# Side-chain preferences of a minibinder for a DUF4352 protein

The site on this DUF4352 domain-containing protein from Bacillaceae poses a mixed chemical problem. Its helices place nonpolar side chains beside charged ones, while its strands offer backbone hydrogen bonds and aromatic rings. A binder has to cover the greasy surface without leaving polar groups unpartnered.

Target sequence: MSKKLMVTGIILSSLIFAGCSKENPEQAAAEEKPKAGQEQTEGKSQDFNPEEFVKEAGKHGMEWYIAEVAKLKPEEISQLEEYQKELEAKKLATYEEILKGAETKEATNDEGQKVIEYKMVNKFDHDFQFFQLAWTEGDGENYSQTADNVRAGQPFTLIVDPAFDKTLNDIDLSTLSLTGSE

Starting 66-residue minibinder: SIRRREKVSEEPDMAIVYDRLYEGVPIIMRKVQESGGKMTDEEIEREFERFMEESLKELKEYYRRR

The two are predicted to dock like this:
């Protein structure tokens, strides 16, 4: 059974469960409609902080996250969507920053091929399970190298090395990209 | 630790899939709310699969265009 299928099943079950319990904002309606004063929170979401919401979700896990998102007002969901989009864009930009800031050094691997070492630093404020440096070689094939368990602020080195029958000239360094998983 | 070069897999790493789920949940929940809670399990699954396909395609394009 693929990990993707298993995770998808967990998420779908949680979404279905949250849908049944949320019944649209019935809990908010039940709590607020009897009250004379509606809150003048204006819906500008001065009180909703998506950053703190996501941090709290990290402490609990995906099922908690789904259940709590189901309780949010439409405007809060929109703010969360926008925050998540900004978070992803910032993450991608940080990968670029890490890679562009790399110290590079030519070296020779055990097969005698010239390689390039990329010494980078995890500039995120949290640990990564891995960073992966990927590139394209001359026939369009894609390769990568991975560094595991890189703590916040920790330096790590990845190596761009060619296939056995190729050289660095066969690697399009403009295709070099860094990604990872937290 | 030994870091061998490897071909890039067509199947995404589960950690990447998990990150995309955090982004997708509010999007799908908004659609459920807009439906008035009338989306079937099959409709929710299809919308989620569509989101995951589009999101992972954008990531693959982003990584390979760099």
């Amino acid at each position: 059974m693929s990990k993707k299928l298993m995770v998808t099943g967990i998420i779908l079950s949680s979404l279905i469960f949250a849908g049944c319990s949320k019944e649209n904002p019935e809990q908010a309606a039940a709590e607020e409609k009897p009250k004379a004063g509606q809150e003048q929170t204006e819906g500008k979401s001065q009180d909703f902080n998506p950053e703190e919401f996501v941090k709290e979700a990290g402490k609990h896990g995906m099922e908690w996250y789904i259940a709590e998102v189901a309780k949010l007002k439409p405007e809060e969901i929109s703010q969360l969507e926008e925050y998540q989009k900004e978070l992803e864009a910032k993450k991608l930009a940080t990968y670029e920053e890490i890679l562009k800031g790399a110290e590079t050094k030519e070296a020779t691997n055990d097969e005698g091929q010239k390689v390039i070492e990329y010494k980078m630093v995890n500039k995120f404020d949290h640990d990564f399970q891995f960073f992966q440096l990927a590139w394209t070689e001359g026939d369009g094939e894609n390769y990568s190298q991975t560094a595991d368990n890189v703590r916040a602020g920790q330096p790590f080195t990845l190596i761009v090395d060619p296939a056995f029958d190729k050289t660095l000239n066969d690697i399009d360094l403009s295709t070099l990209s860094l990604t990872g998983s937290e | 630790s030994i870091r061998r070069r490897e071909k890039v897999s067509e199947e995404p790493d589960m950690a990447i899939v998990y990150d995309r789920l955090y982004e997708g949940v509010p999007i799908i929940m908004r659609k459920v709310q807009e439906s008035g809670g009338k989306m079937t399990d099959e409709e929710i699954e299809r919308e989620f699969e569509r989101f995951m396909e589009e999101s992972l395609k954008e990531l693959k394009e982003y990584y390979r265009r760099r």

All structures and effects on binding described here come from computation, not from experiment. Each variant is built on the running best, initially the starting design, and compared with it.

## The first binder helix and the target's helical face

The first variant combines R20K, P26M and M29Y. Binder R20 forms a salt bridge with target E88, P26 rests on target Y65, L80 and E81, and M29 lies against target V69, A70 and I77. Given these mutations, the binder will likely bind far worse, and they are dropped. No reliable pose emerges. The larger side chains at 26 and 29 may crowd the target's helices, but no single mutation can be blamed.

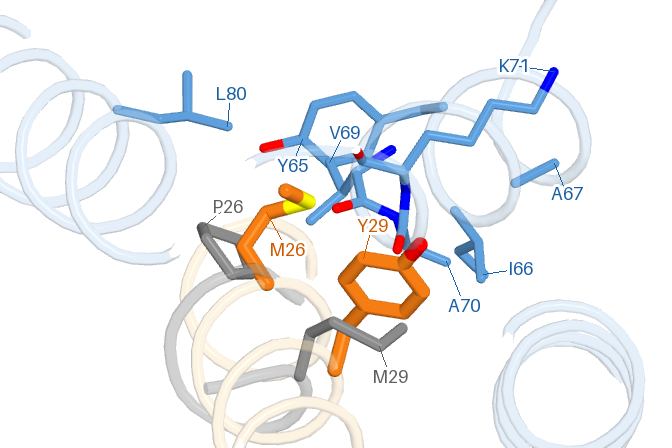
M29Y and P26M, laid onto the earlier pose near target Y65, V69, A70 and L80, with old side chains gray, new ones orange and target residues blue. Dashes in these pictures mark polar contacts in a single prediction; the description keeps to bonds found in a majority of the models.

The next variant carries R3K, E23V and R30K. R3, in the binder's N-terminal loop, contacts target Q145 and T146; on the first helix, E23 sits near the like-charged target E88 and R30 pairs with target E81. In silico, the set should raise affinity, and it becomes the running best. V23 packs against target Q84 and E88, while K3 keeps the backbone hydrogen bond to Q145 and K30 keeps the salt bridge. Relief of charge repulsion is a plausible cause, although E23V is not tested alone.

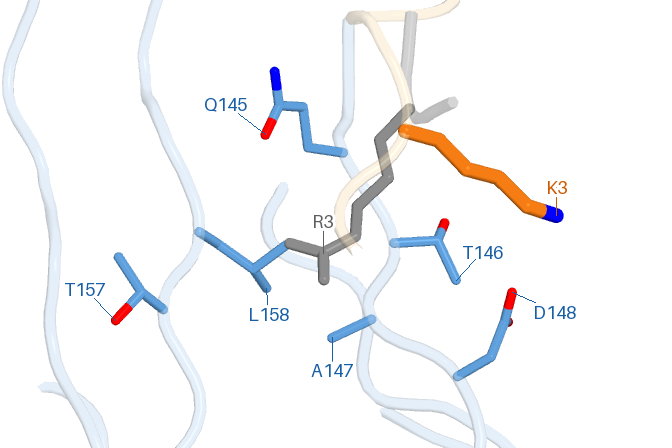
R3K beside target Q145, T146, A147 and D148.

V32L alters a first-helix residue that has no persistent target contact. It is a predicted gain for binding and is carried forward. L32 reaches target G19 and the pose shifts: binder I16 meets target G180 and binder Y18 engages target K4 and V7, while binder R5 leaves target W135, E137 and Y143. The benefit may come from leucine's longer reach, from the repositioning, or from both.

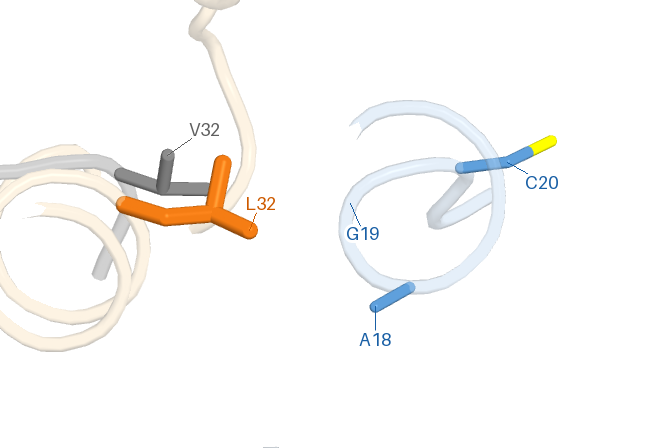
V32L near target A18, G19 and C20.

## The target's N-terminal segment and the binder's turn

E10Q, Y18H and E45N are introduced together. On the first helix, E10 grazes target N142, and Y18 hydrogen-bonds to target K4 and T8 while covering V7 and I11. On the second helix, E45 lies against target L12. The binder carrying these mutations is predicted to underperform the running best and is set aside. In a shifted pose, Q10 still grazes N142 and N45 contacts target I10, but H18 has no stable partner. Histidine probably cannot replace tyrosine's combination of nonpolar surface and a far-reaching hydroxyl, though the other mutations may contribute.

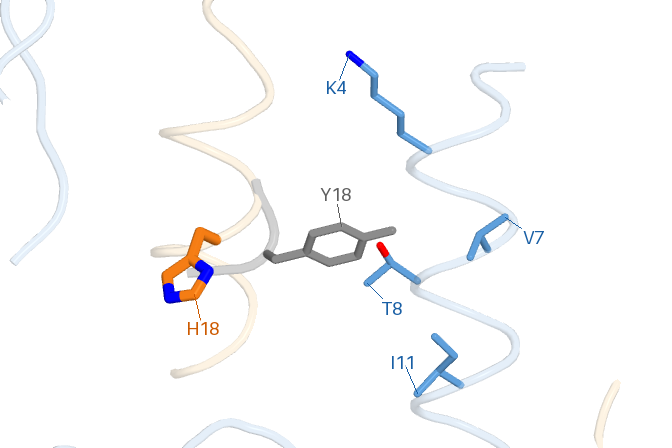
Y18H with target K4, V7, T8 and I11.

Another variant combines M14S, G37L and E45D. First-helix M14 touches target K4, G37 in the turn between the helices skims target E23, and E45 rests on target L12. Relative to the running best, the result is a poorer binder in the model and is not kept. The pose shifts, placing S14, L37 and D45 at target K3, C20 and T8, respectively. Binder Y18 and L21 lose their packing against target V7 and I11, which may outweigh the new contacts.

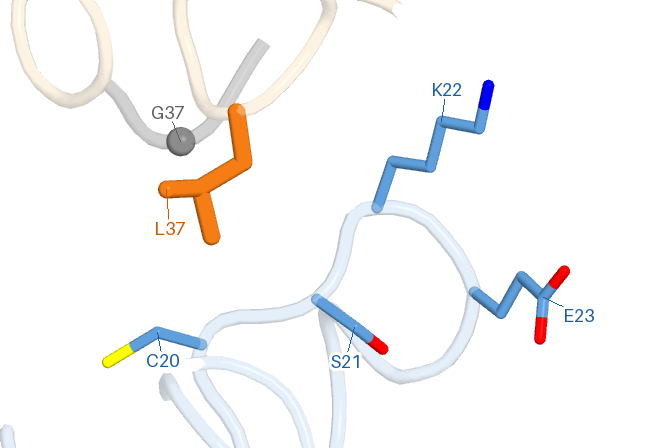
G37L beside target C20, S21, K22 and E23.

G36H changes the neighboring glycine of the turn, also in marginal contact with target E23. Compared with the running best, it is predicted to reduce affinity sharply and is discarded. The binder adopts a different pose, in which H36 finds no lasting contact. Glycine permits backbone angles that other residues disfavor, so the mutation may disturb the turn.

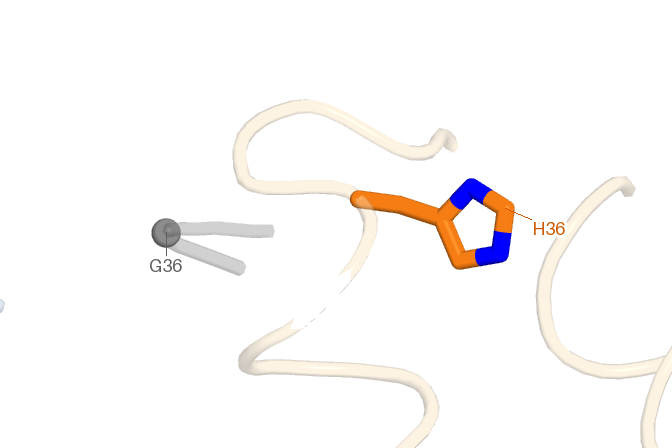
G36H, with the old binder laid onto the new pose.

## The middle of the helical interface

D19T, M29E and K30L all fall on the first helix. D19 hydrogen-bonds to target S181, M29 sits among target A18, V69, A70 and I77, and K30 pairs with target E81. With these mutations the binder will likely bind much more weakly, so the running best stands. The model yields no dependable placement. Putting a carboxylate in a nonpolar patch and removing a salt bridge are both plausible costs.

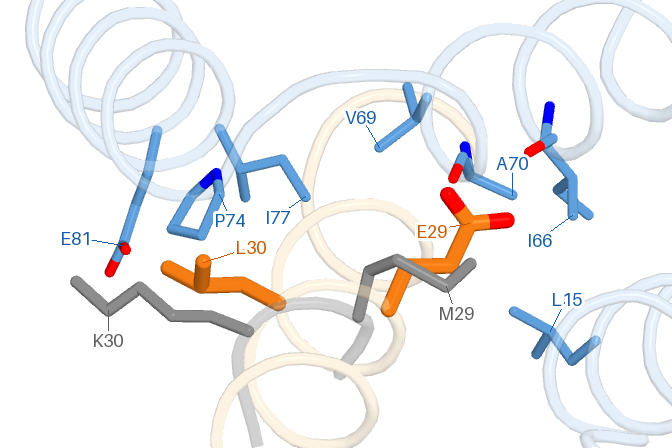
M29E and K30L, laid onto the earlier pose near target V69, A70, I77 and E81.

The next combination is E6L, R20I and Y22R. Loop residue E6 lightly touches target S144 and Q145, R20 pairs with target E88, and Y22 packs against target M62 and Y65. In silico, the combination should lower affinity greatly, and it is rejected. The pose shifts and L6 forms a backbone hydrogen bond with target S144, but I20 has no steady partner. R22 retains backbone hydrogen bonds to target Y65 and Q84 without the ring's packing. The lost salt bridge and aromatic contact are the likely causes.

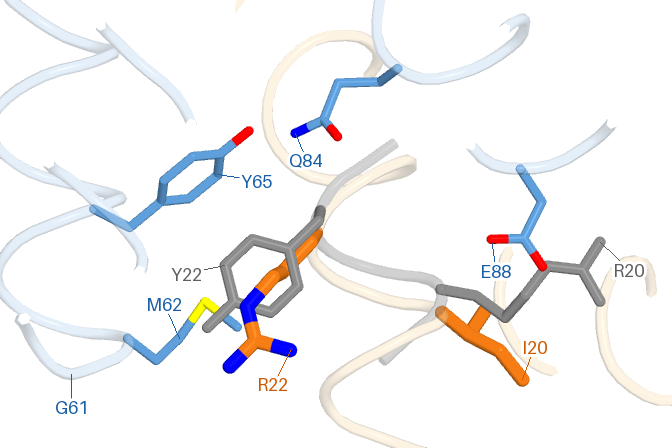
Y22R and R20I with target M62, Y65, Q84 and E88.

## The second binder helix

R64N changes a residue near the end of the second helix that only brushes target T136 and N142. It is predicted to be binding-neutral and is not adopted. N64 hydrogen-bonds to target N142, but such a peripheral bond may do little more than replace one with water.

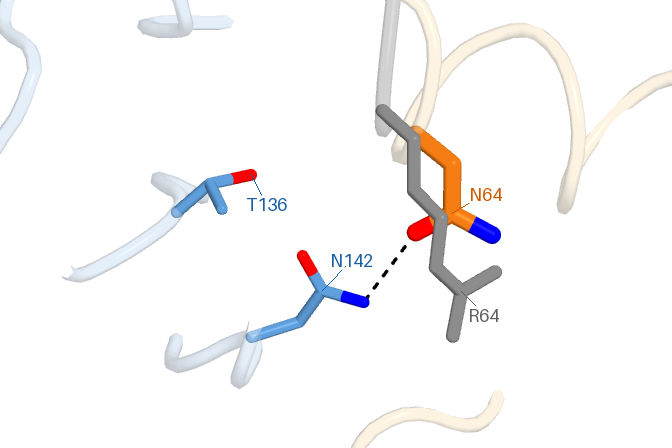
R64N near target T136 and N142.

Y62K replaces a tyrosine that lies on target S177 and T179 and hydrogen-bonds to the backbone of L178. This variant matches the running best in computed binding, and Y62 stays. K62 makes no sustained contact, while binder P12 picks up target F130 and binder D19 bonds to the backbone of target E182. Either these adjustments compensate or the tyrosine contributes little.

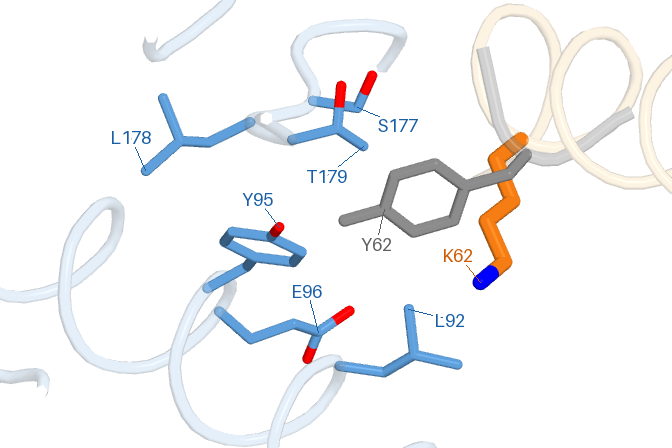
Y62K with target L92, Y95, E96, S177, L178 and T179.

R64Q revisits the arginine at the fringe of target T136 and N142. Relative to the running best, it is expected to give an equivalent binder and is not retained. Q64 scarcely reaches N142. Together with R64N, this suggests that the interface does not depend on the arginine's charge.

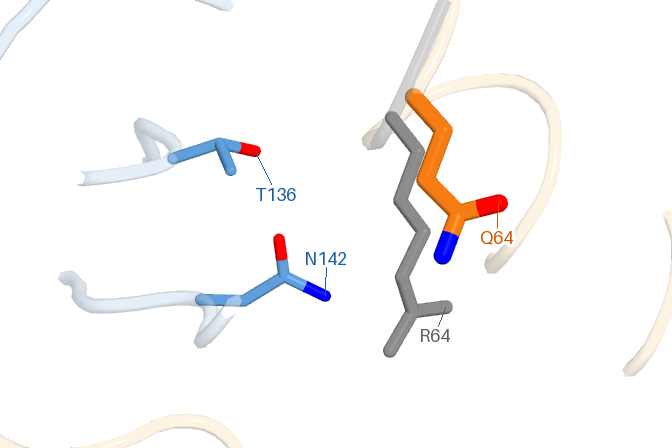
R64Q near target T136 and N142.

M29K, F48L and R64Y span both helices. M29 occupies the patch around target V69, A70 and I77, F48 covers target T8, I11, L12 and L15, and R64 remains at the periphery. Compared with the running best, the trio is predicted to reduce affinity severely and is dropped. There is no trustworthy pose to inspect, but a charge at 29 and less nonpolar surface at 48 could both be costly. Tyrosine, glutamate and lysine at 29 each accompany a large predicted loss, though always alongside other mutations.

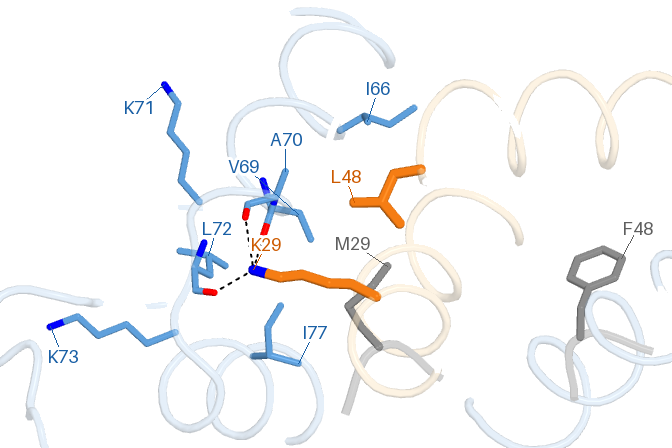
M29K and F48L, laid onto the earlier pose, with target I66, V69, A70 and I77.

## The binder's N-terminal region and the target's strands

I2R replaces a loop residue that rests on target I159. Given this mutation, the binder will likely bind no differently, and I2 is kept. R2 has no consistent target contact, which suggests that the isoleucine's packing is worth little.

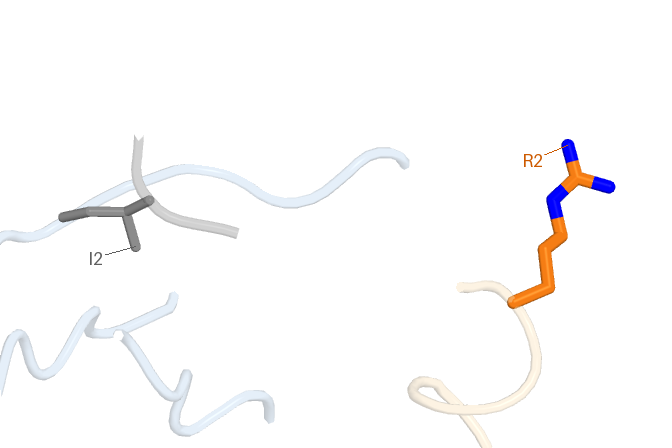
I2R, with the old binder laid onto the new pose.

P12R alters a residue early in the first helix that has no regular contact with the target. In silico, it should raise affinity, and the variant becomes the running best. R12 packs against target F130 and T146 and hydrogen-bonds to T146. Binder R5 regains target W135 and E137, although binder D13 leaves F130 and Y18 loses its bond to target K4. Arginine probably suits this spot because its long side chain can lie along an aromatic ring while donating a hydrogen bond.

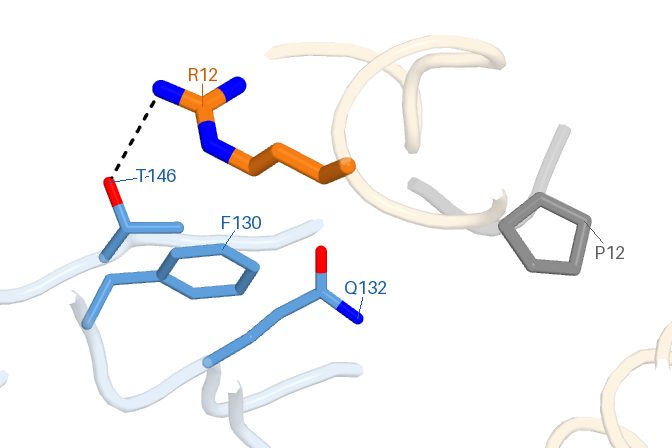
P12R near target F130, Q132 and T146, with the old binder laid onto the new pose.

K7I changes a loop residue that leans on target Y143. It is modelled as binding-neutral and is not carried forward. I7 packs against the same ring, so the contact appears to need hydrocarbon surface more than charge.

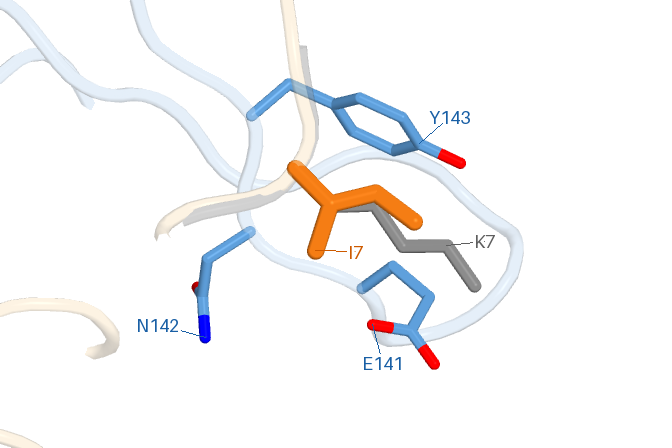
K7I beside target E141, N142 and Y143.

## The whole interface

The overall best design carries R3K, P12R, E23V, R30K and V32L. It has a confidently modelled interface and is predicted to bind far better than the starting design.

Final sequence: SIKRREKVSEERDMAIVYDRLYVGVPIIMKKLQESGGKMTDEEIEREFERFMEESLKELKEYYRRR

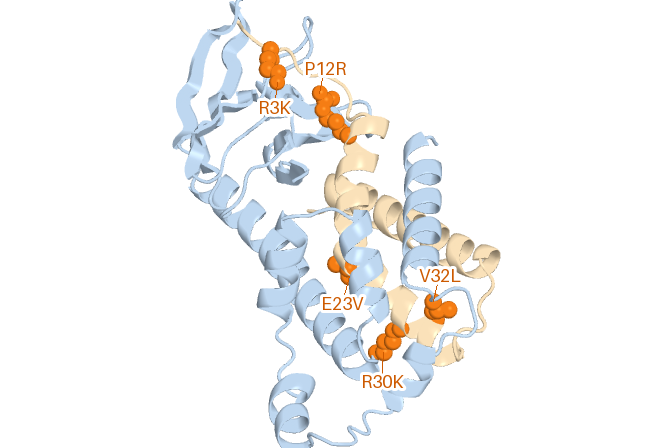
The final complex, with the target pale blue, the binder pale orange and side chains that differ from the start as orange spheres.

The predictions favor a first helix that presents a nonpolar face to target M62, Y65, V69 and I77, with an aromatic residue at binder position 22, compact residues at 25 and 26, and methionine at 29. Beside this face, they favor positive charges at 20 and 30 for target E88 and E81, and an uncharged residue at 23. Binder Y18 and F48 cover the target's N-terminal helix, while the backbone at binder positions 6 and 8 pairs with a target strand. These assignments rest on modelled contacts and combined mutations. Single mutations support arginine at 12, against target F130 and T146, and leucine at 32, although its contact with target G19 does not persist in the final model.

Binder positions 2, 7, 62 and 64 tolerate the single substitutions tried. The predictions argue against histidine in place of the turn's G36 and, less directly, against charged or bulkier residues at 29, shorter side chains at 45, and loss of R20 or of the large aromatic side chains at 18, 22 and 48.